Biochemist: Our target is bacterial ApaG, annotated as a cobalt and magnesium efflux protein. The site is a face of strands bordered by loops, and the binder is a nanobody, numbered sequentially along its chain.

Target: MSVKNNNISIKVISHFVKSRSSPENSIFLFSYDVKIKNNGDSEVQLLSRYWHIQDGDGNVEEVRGPGVIGLQPLIKPRMTFEYSSFCPLKTPLGIMSGSYQMKLKSEETFDAPIPAFSLHATEHID

Starting nanobody: QVQLQESGGGLVQPGGSLRLSCAASGTDSSLDGMGWYRQAPGKERELVASISFGDITNYAESVEGRFTISRDNVKNTLYLQMNSLKPEDTAMYYCRDELTDSWGQGTQVTVSS

Structure prediction before any mutation:
Amino acid sequence: MSVKNNNISIKVISHFVKSRSSPENSIFLFSYDVKIKNNGDSEVQLLSRYWHIQDGDGNVEEVRGPGVIGLQPLIKPRMTFEYSSFCPLKTPLGIMSGSYQMKLKSEETFDAPIPAFSLHATEHID
Amino acid sequence: QVQLQESGGGLVQPGGSLRLSCAASGTDSSLDGMGWYRQAPGKERELVASISFGDITNYAESVEGRFTISRDNVKNTLYLQMNSLKPEDTAMYYCRDELTDSWGQGTQVTVSS
């Protein structure tokens, strides 16, 4: 039986990458930094990812794939795995959410939910 | 359009060190998210190390503790310091701009006694 997030804490911080964005061509690039903390007593392995990505026009893209950044990290008890990646949008605003599929030593799998977070382009002039 | 050029490869004995460089050029070039990959003969290209916009680094398990990725945003250059080299590190090494999926031409690293 699956247990909700199984003592996995996930925090995500996003950034607008102005230098790689082209608003005139409807390209708004964001990066996101993910921290995955294993608060449990047993190691877990990150097997796969799922992302639900909604842009400011309401268009949805879903991404599924093995691992993250080409890795399936083994996260020891009380340790944090940290990585970052990119998300291009056609709008200056969006929302991402998703889950990671994790594997316990028992070979049981569970999904660790990723709390929804905003993607927000910064267009300030000072 | 980003252009990437690797250098610093060569022949080295086991236990030796090399430092690879990747010079980035072109309009809008930056080192916001970069990676080093390698491909040994008969194998798929694999991630070796990555560095993010916020200086978060990740390493393949096989190289952790031995390799260090870094960047110099003034020189617009990505580095891979490779210590304690082993024969299984023999491969063509490529730098990649993760955003544009742009690759360099590669630099050969050969570790043999």

Structural biologist: Every structure and outcome here is computed, and nothing is measured. Initially, the binder's CDR1 and CDR3 meet target Arg20, its CDR2 lies across the strands, and framework Leu47 rests on target Leu71.

Biochemist: In the first trial, do glycine in place of Ser50 and valine in place of Ile56, both in CDR2, cost us binding?

Structural biologist: Yes, the predicted loss is large. Ser50 grazes target Ile69, and Ile56 lies against target Asp33, Glu82 and Tyr83. With both shortened, no reliable pose emerges, and neither can be blamed individually.

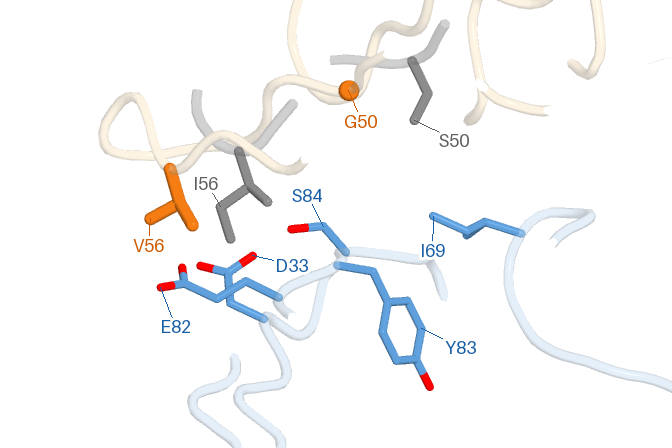
Glycine at 50 and valine at 56 near target Ile69, Glu82 and Tyr83, with old side chains gray, new ones orange and target residues blue. These views use one predicted model apiece and draw its polar contacts as dashes; the text follows the consensus of the predictions, so the two can differ.

Biochemist: What do tryptophan in place of Asp28 and glutamate in place of Ser30, in CDR1, do to the interaction?

Structural biologist: They loosen it greatly in the prediction. Asp28 brushes target Ser19 and Arg20, and Ser30 hydrogen-bonds to that arginine. The variant cannot be placed confidently, so the cause is unclear.

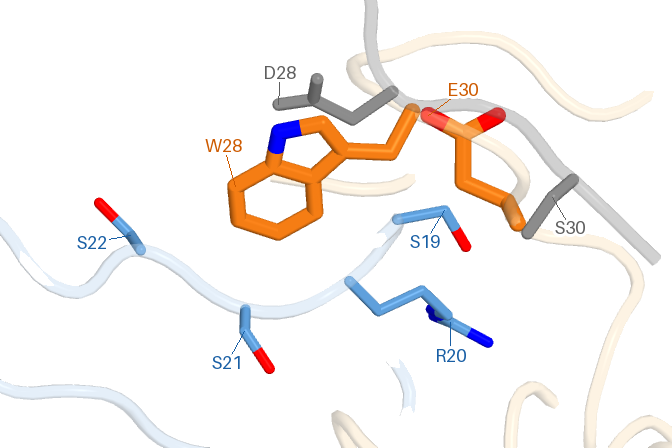
Tryptophan at 28 and glutamate at 30 beside target Ser19 and Arg20.

Biochemist: Does serine in place of Gly54, in CDR2, sacrifice strength?

Structural biologist: No, predicted strength improves. Glycine makes no lasting contact, whereas serine hydrogen-bonds to target Asp33, whose carboxylate is a natural partner for a hydroxyl. Ser54 enters the working design.

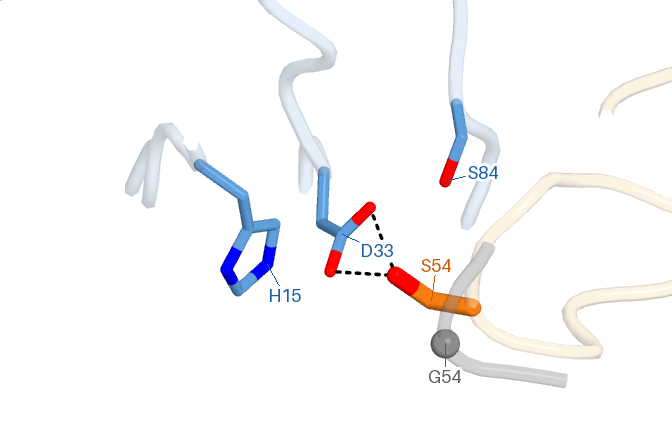
Serine at 54 with target His15, Asp33 and Ser84.

Biochemist: Do tyrosine in place of Gly33, in CDR1, and tryptophan in place of Asn58, in CDR2, give the target a stronger partner?

Structural biologist: No, a far weaker one is predicted. Gly33 skims target Phe86, while Asn58 touches target Ile69 and Leu71 and hydrogen-bonds to the Glu82 backbone. The variant has no dependable pose; either ring might crowd the interface.

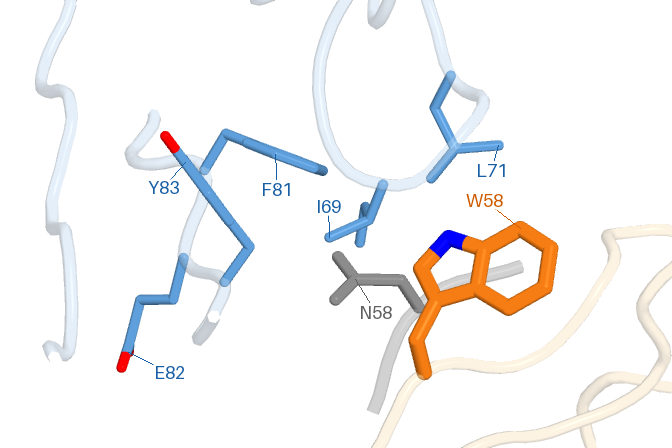
Tryptophan at 58 near target Ile69, Leu71 and Glu82.

Biochemist: Is asparagine in place of Ser54 a downgrade?

Structural biologist: Yes, a predicted downgrade. Asparagine keeps the hydrogen bond to target Asp33 and adds one to His15, so the contacts do not explain the decline.

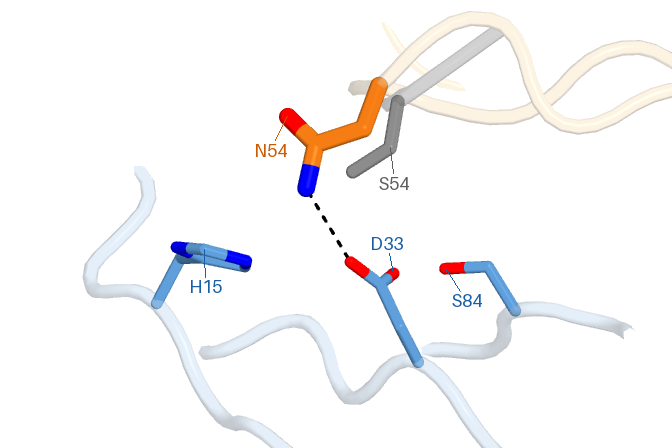
Asparagine at 54 with target His15 and Asp33.

Biochemist: Does tyrosine in place of Asp32, in CDR1, bring stronger binding?

Structural biologist: No, modelled binding weakens. Aspartate forms a salt bridge with target Arg20, while tyrosine lies against target Val17, Arg20 and Phe86. That packing apparently cannot repay the lost charge pair.

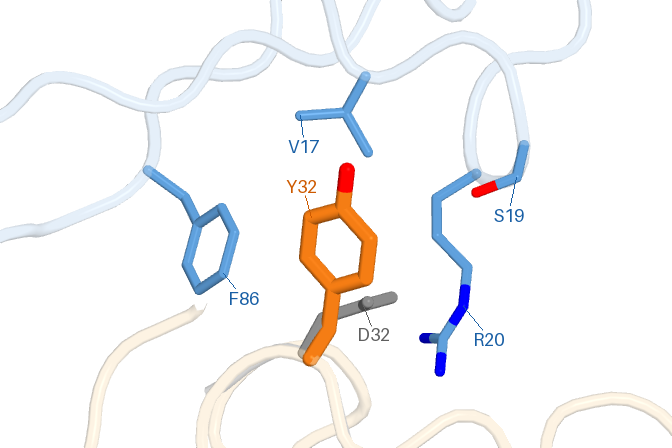
Tyrosine at 32 among target Val17, Arg20 and Phe86.

Biochemist: Do glutamine in place of Ser52 and tyrosine in place of Phe53, in CDR2, cost anything?

Structural biologist: No, predicted binding holds. Position 52 trades its hydrogen bond to target Ser84 for packing, and either ring at 53 covers target His15, Val17 and Ser31. Binder Asp32 also reaches target Phe86, but the working design stays unchanged.

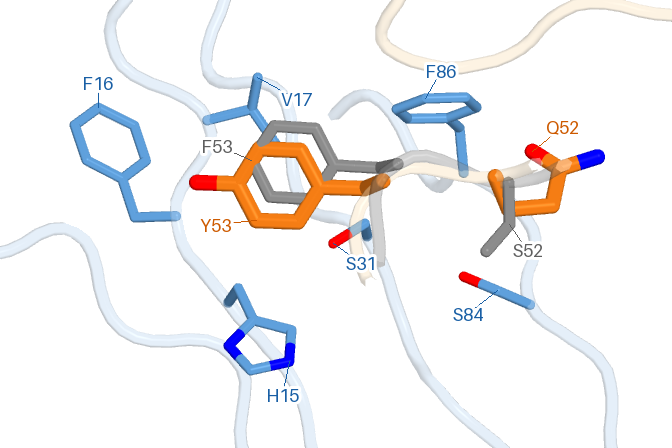
Glutamine at 52 and tyrosine at 53 near target His15, Val17, Ser31 and Ser84.

Biochemist: What does phenylalanine in place of Gly33 do to the interaction?

Structural biologist: It tightens it greatly in the model. Where glycine only skims target Phe86, the ring sits against target Ser31, Ser85 and Phe86, and binder Ile56 gains contact with target Ser84. The small serines probably leave room for a flat ring beside an aromatic neighbor. Phe33 is carried forward.

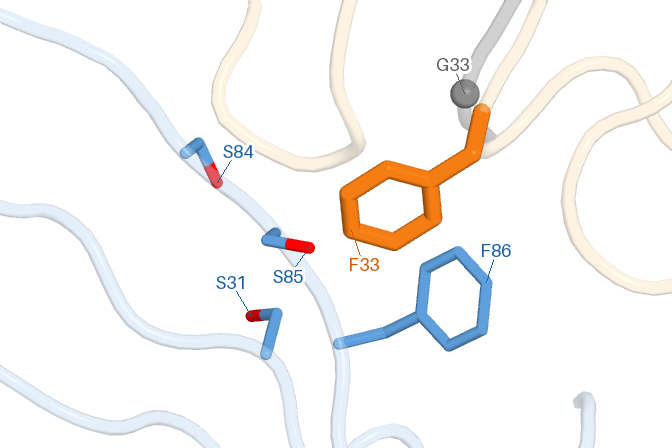
Phenylalanine at 33 with target Ser31, Ser85 and Phe86.

Biochemist: Do histidine in place of Ile56 and isoleucine in place of Asn58 sacrifice strength?

Structural biologist: Yes, much predicted strength is sacrificed. Ile56 spans target Asp33 and Glu82 through Ser84, but histidine only brushes Glu82 and Ser84. Isoleucine at 58 extends from target Ile69 to Leu71, Phe81 and Tyr83, yet cannot make asparagine's hydrogen bond to the Glu82 backbone. Either loss could be responsible.

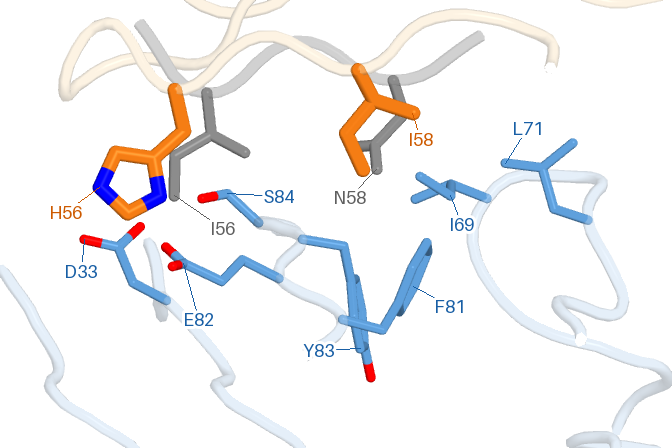
Histidine at 56 and isoleucine at 58 near target Ile69, Phe81, Glu82 and Tyr83.

Biochemist: Does glycine in place of Asp28 make a stronger partner?

Structural biologist: No, an equivalent one is predicted. Asp28 now has no consistent contact, and glycine's backbone hydrogen bond to target Arg20 brings no clear benefit. The aspartate seems dispensable, though it stays.

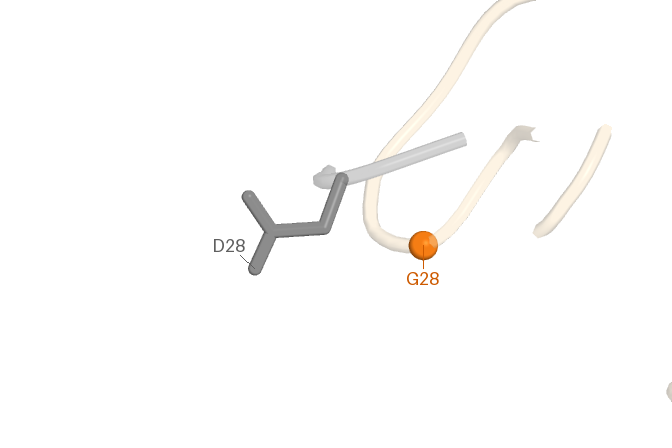
Glycine at 28, with no target residue close enough to be drawn.

Biochemist: Is isoleucine in place of Phe33 a downgrade?

Structural biologist: Yes, a large predicted one. Isoleucine keeps target Phe86 but loses Ser31 and Ser85, and binder Ile56 leaves target Ser84. Binder Ser52 gains a hydrogen bond to Ser84, and binder Asp97 a salt bridge to target Arg20, but neither compensates. A branched chain seems unable to cover what the ring does.

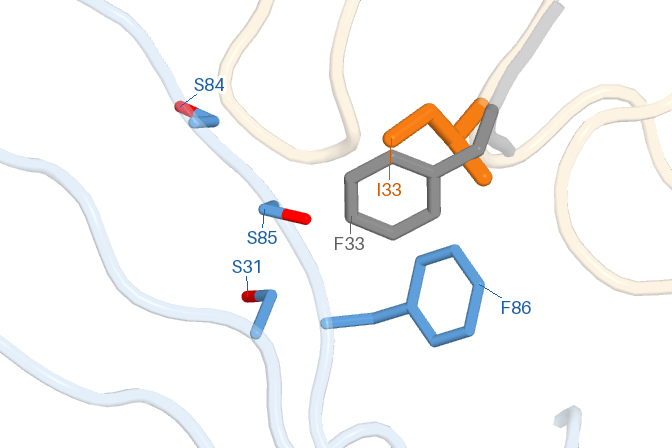
Isoleucine at 33 near target Ser31, Ser85 and Phe86.

Biochemist: Does asparagine in place of Leu99, in CDR3, bring stronger binding?

Structural biologist: No, computed binding weakens sharply. Leucine contacts target Arg20, Leu29 and Phe86, whereas asparagine retains only Arg20. Binder Ser52, Phe53 and Asp97 pick up contacts, but a polar amide probably suits this hydrophobic patch poorly.

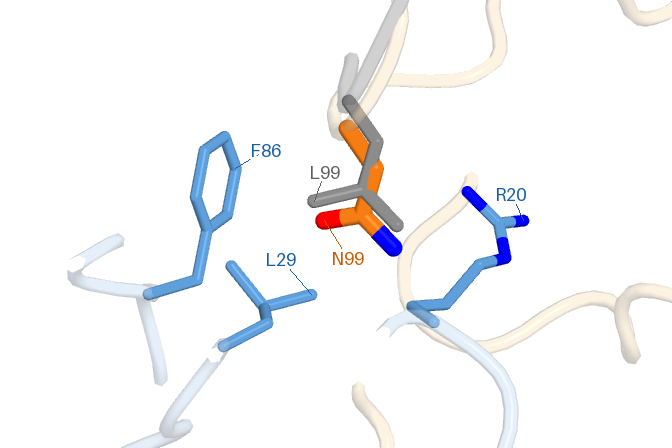
Asparagine at 99 with target Arg20, Leu29 and Phe86.

Biochemist: Does glutamate in place of Ser30, on its own, cost anything?

Structural biologist: No, modelled binding holds. The hydrogen bond to target Arg20 becomes a salt bridge with some packing, without clear advantage, so Ser30 stays. This casts suspicion on tryptophan at 28 in the earlier pairing, although the working design has since changed.

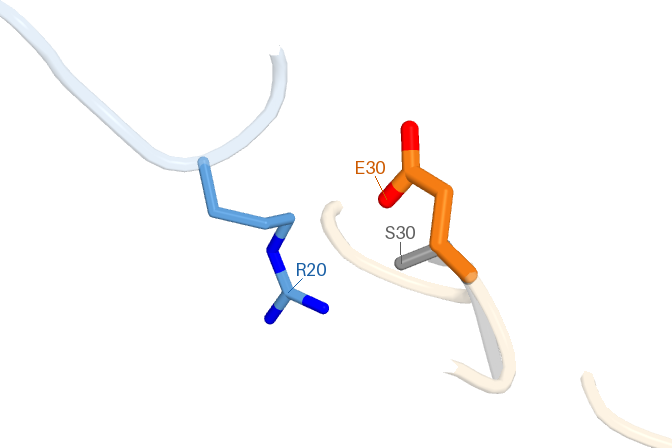
Glutamate at 30 beside target Arg20.

Biochemist: What do leucine in place of Phe33 and leucine in place of Ile56 do to the interaction?

Structural biologist: They loosen it greatly in the prediction. Leu33 keeps target Ser85 and Phe86 but loses Ser31, while Leu56 keeps target Glu82 and Tyr83 but loses Asp33 and Ser84. Binder Asn58 gains target Phe81. Both replacements remain hydrophobic, so shape probably matters, though their effects cannot be separated.

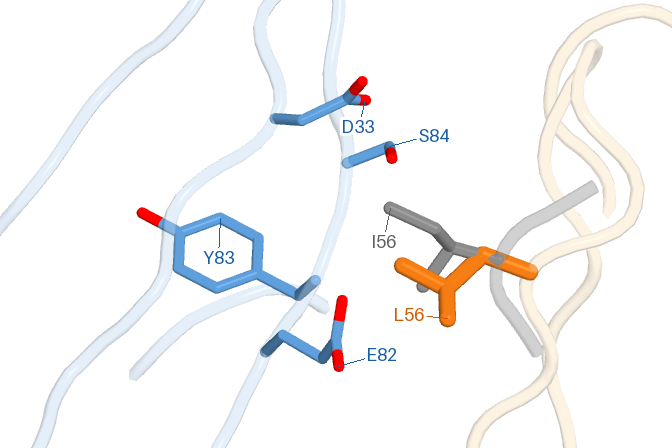
Leucine at 56 near target Asp33, Glu82, Tyr83 and Ser84.

Biochemist: Do leucine in place of Phe53 and arginine in place of Glu98, in CDR3, sacrifice strength?

Structural biologist: No, predicted strength improves. Position 53 keeps target Val17 but gives up Ser31. Arginine retains glutamate's packing against target Phe86 and adds a hydrogen bond to Ser85, while binder Phe33 gains target Ser84. Arginine's long reach and donor groups may help, but neither substitution is tested alone. Both join the working design.

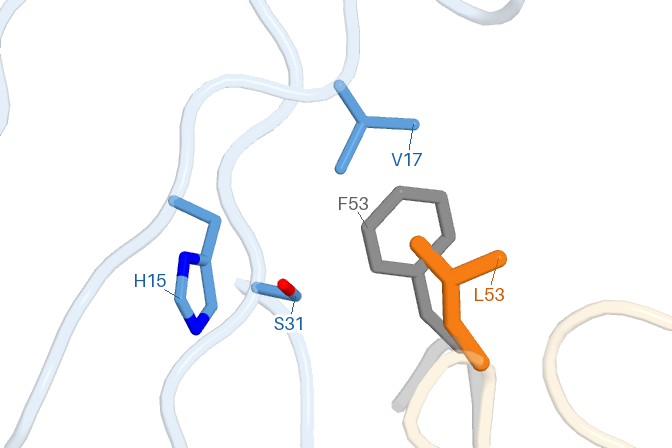
Leucine at 53 with target His15, Val17 and Ser31.

Biochemist: Does isoleucine in place of Ser52 give the target a stronger partner?

Structural biologist: No, a much weaker one is predicted. Serine only grazes target Ser84, yet with isoleucine no convincing pose remains. Since glutamine is tolerated in an earlier pairing, branching near the backbone may be the trouble rather than size alone.

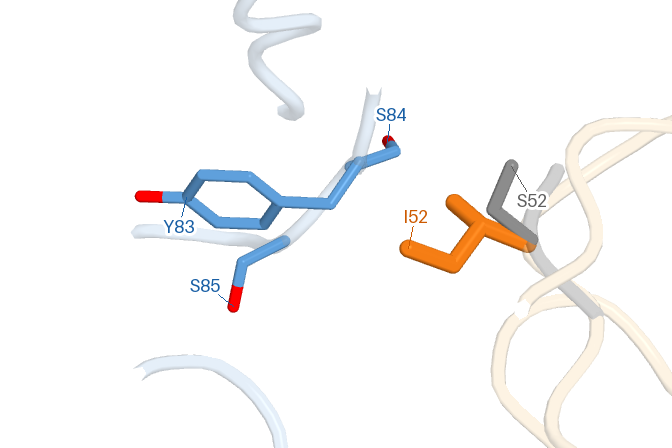
Isoleucine at 52, with the variant laid onto the earlier design's pose, near target Tyr83, Ser84 and Ser85.

Biochemist: Which design comes out best overall?

Structural biologist: The one carrying Phe33, Leu53, Ser54 and Arg98. It is predicted to bind far better than the start, with a confidently modelled interface.

Final nanobody: QVQLQESGGGLVQPGGSLRLSCAASGTDSSLDFMGWYRQAPGKERELVASISLSDITNYAESVEGRFTISRDNVKNTLYLQMNSLKPEDTAMYYCRDRLTDSWGQGTQVTVSS

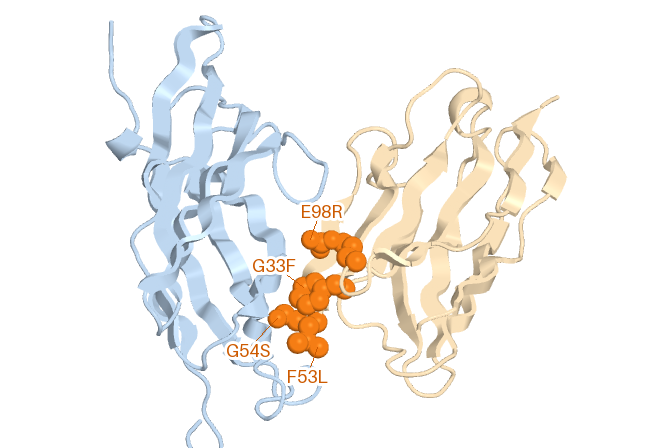
The whole final complex, with the target pale blue, the binder pale orange and side chains that differ from the start as orange spheres.

Biochemist: So what does this target want from a binder?

Structural biologist: The predictions favor hydrophobic cover around target Phe86, from phenylalanine at binder position 33 and leucine at 99, with isoleucine at 56 across the neighboring strands. Around that, they favor polar partners: binder Asp32 and serine or glutamate at 30 for target Arg20, Ser54 for target Asp33, and Asn58 for the target's Glu82 backbone. Leu53 and Arg98 are favored as a pair, and the support for Ile56 and Asn58 likewise comes only from paired substitutions.

They argue against isoleucine at 33 or 52, asparagine at 54 or 99, and tyrosine at 32. Extra contacts alone do not ensure better predicted binding, especially when they replace a salt bridge or close-fitting hydrophobic packing.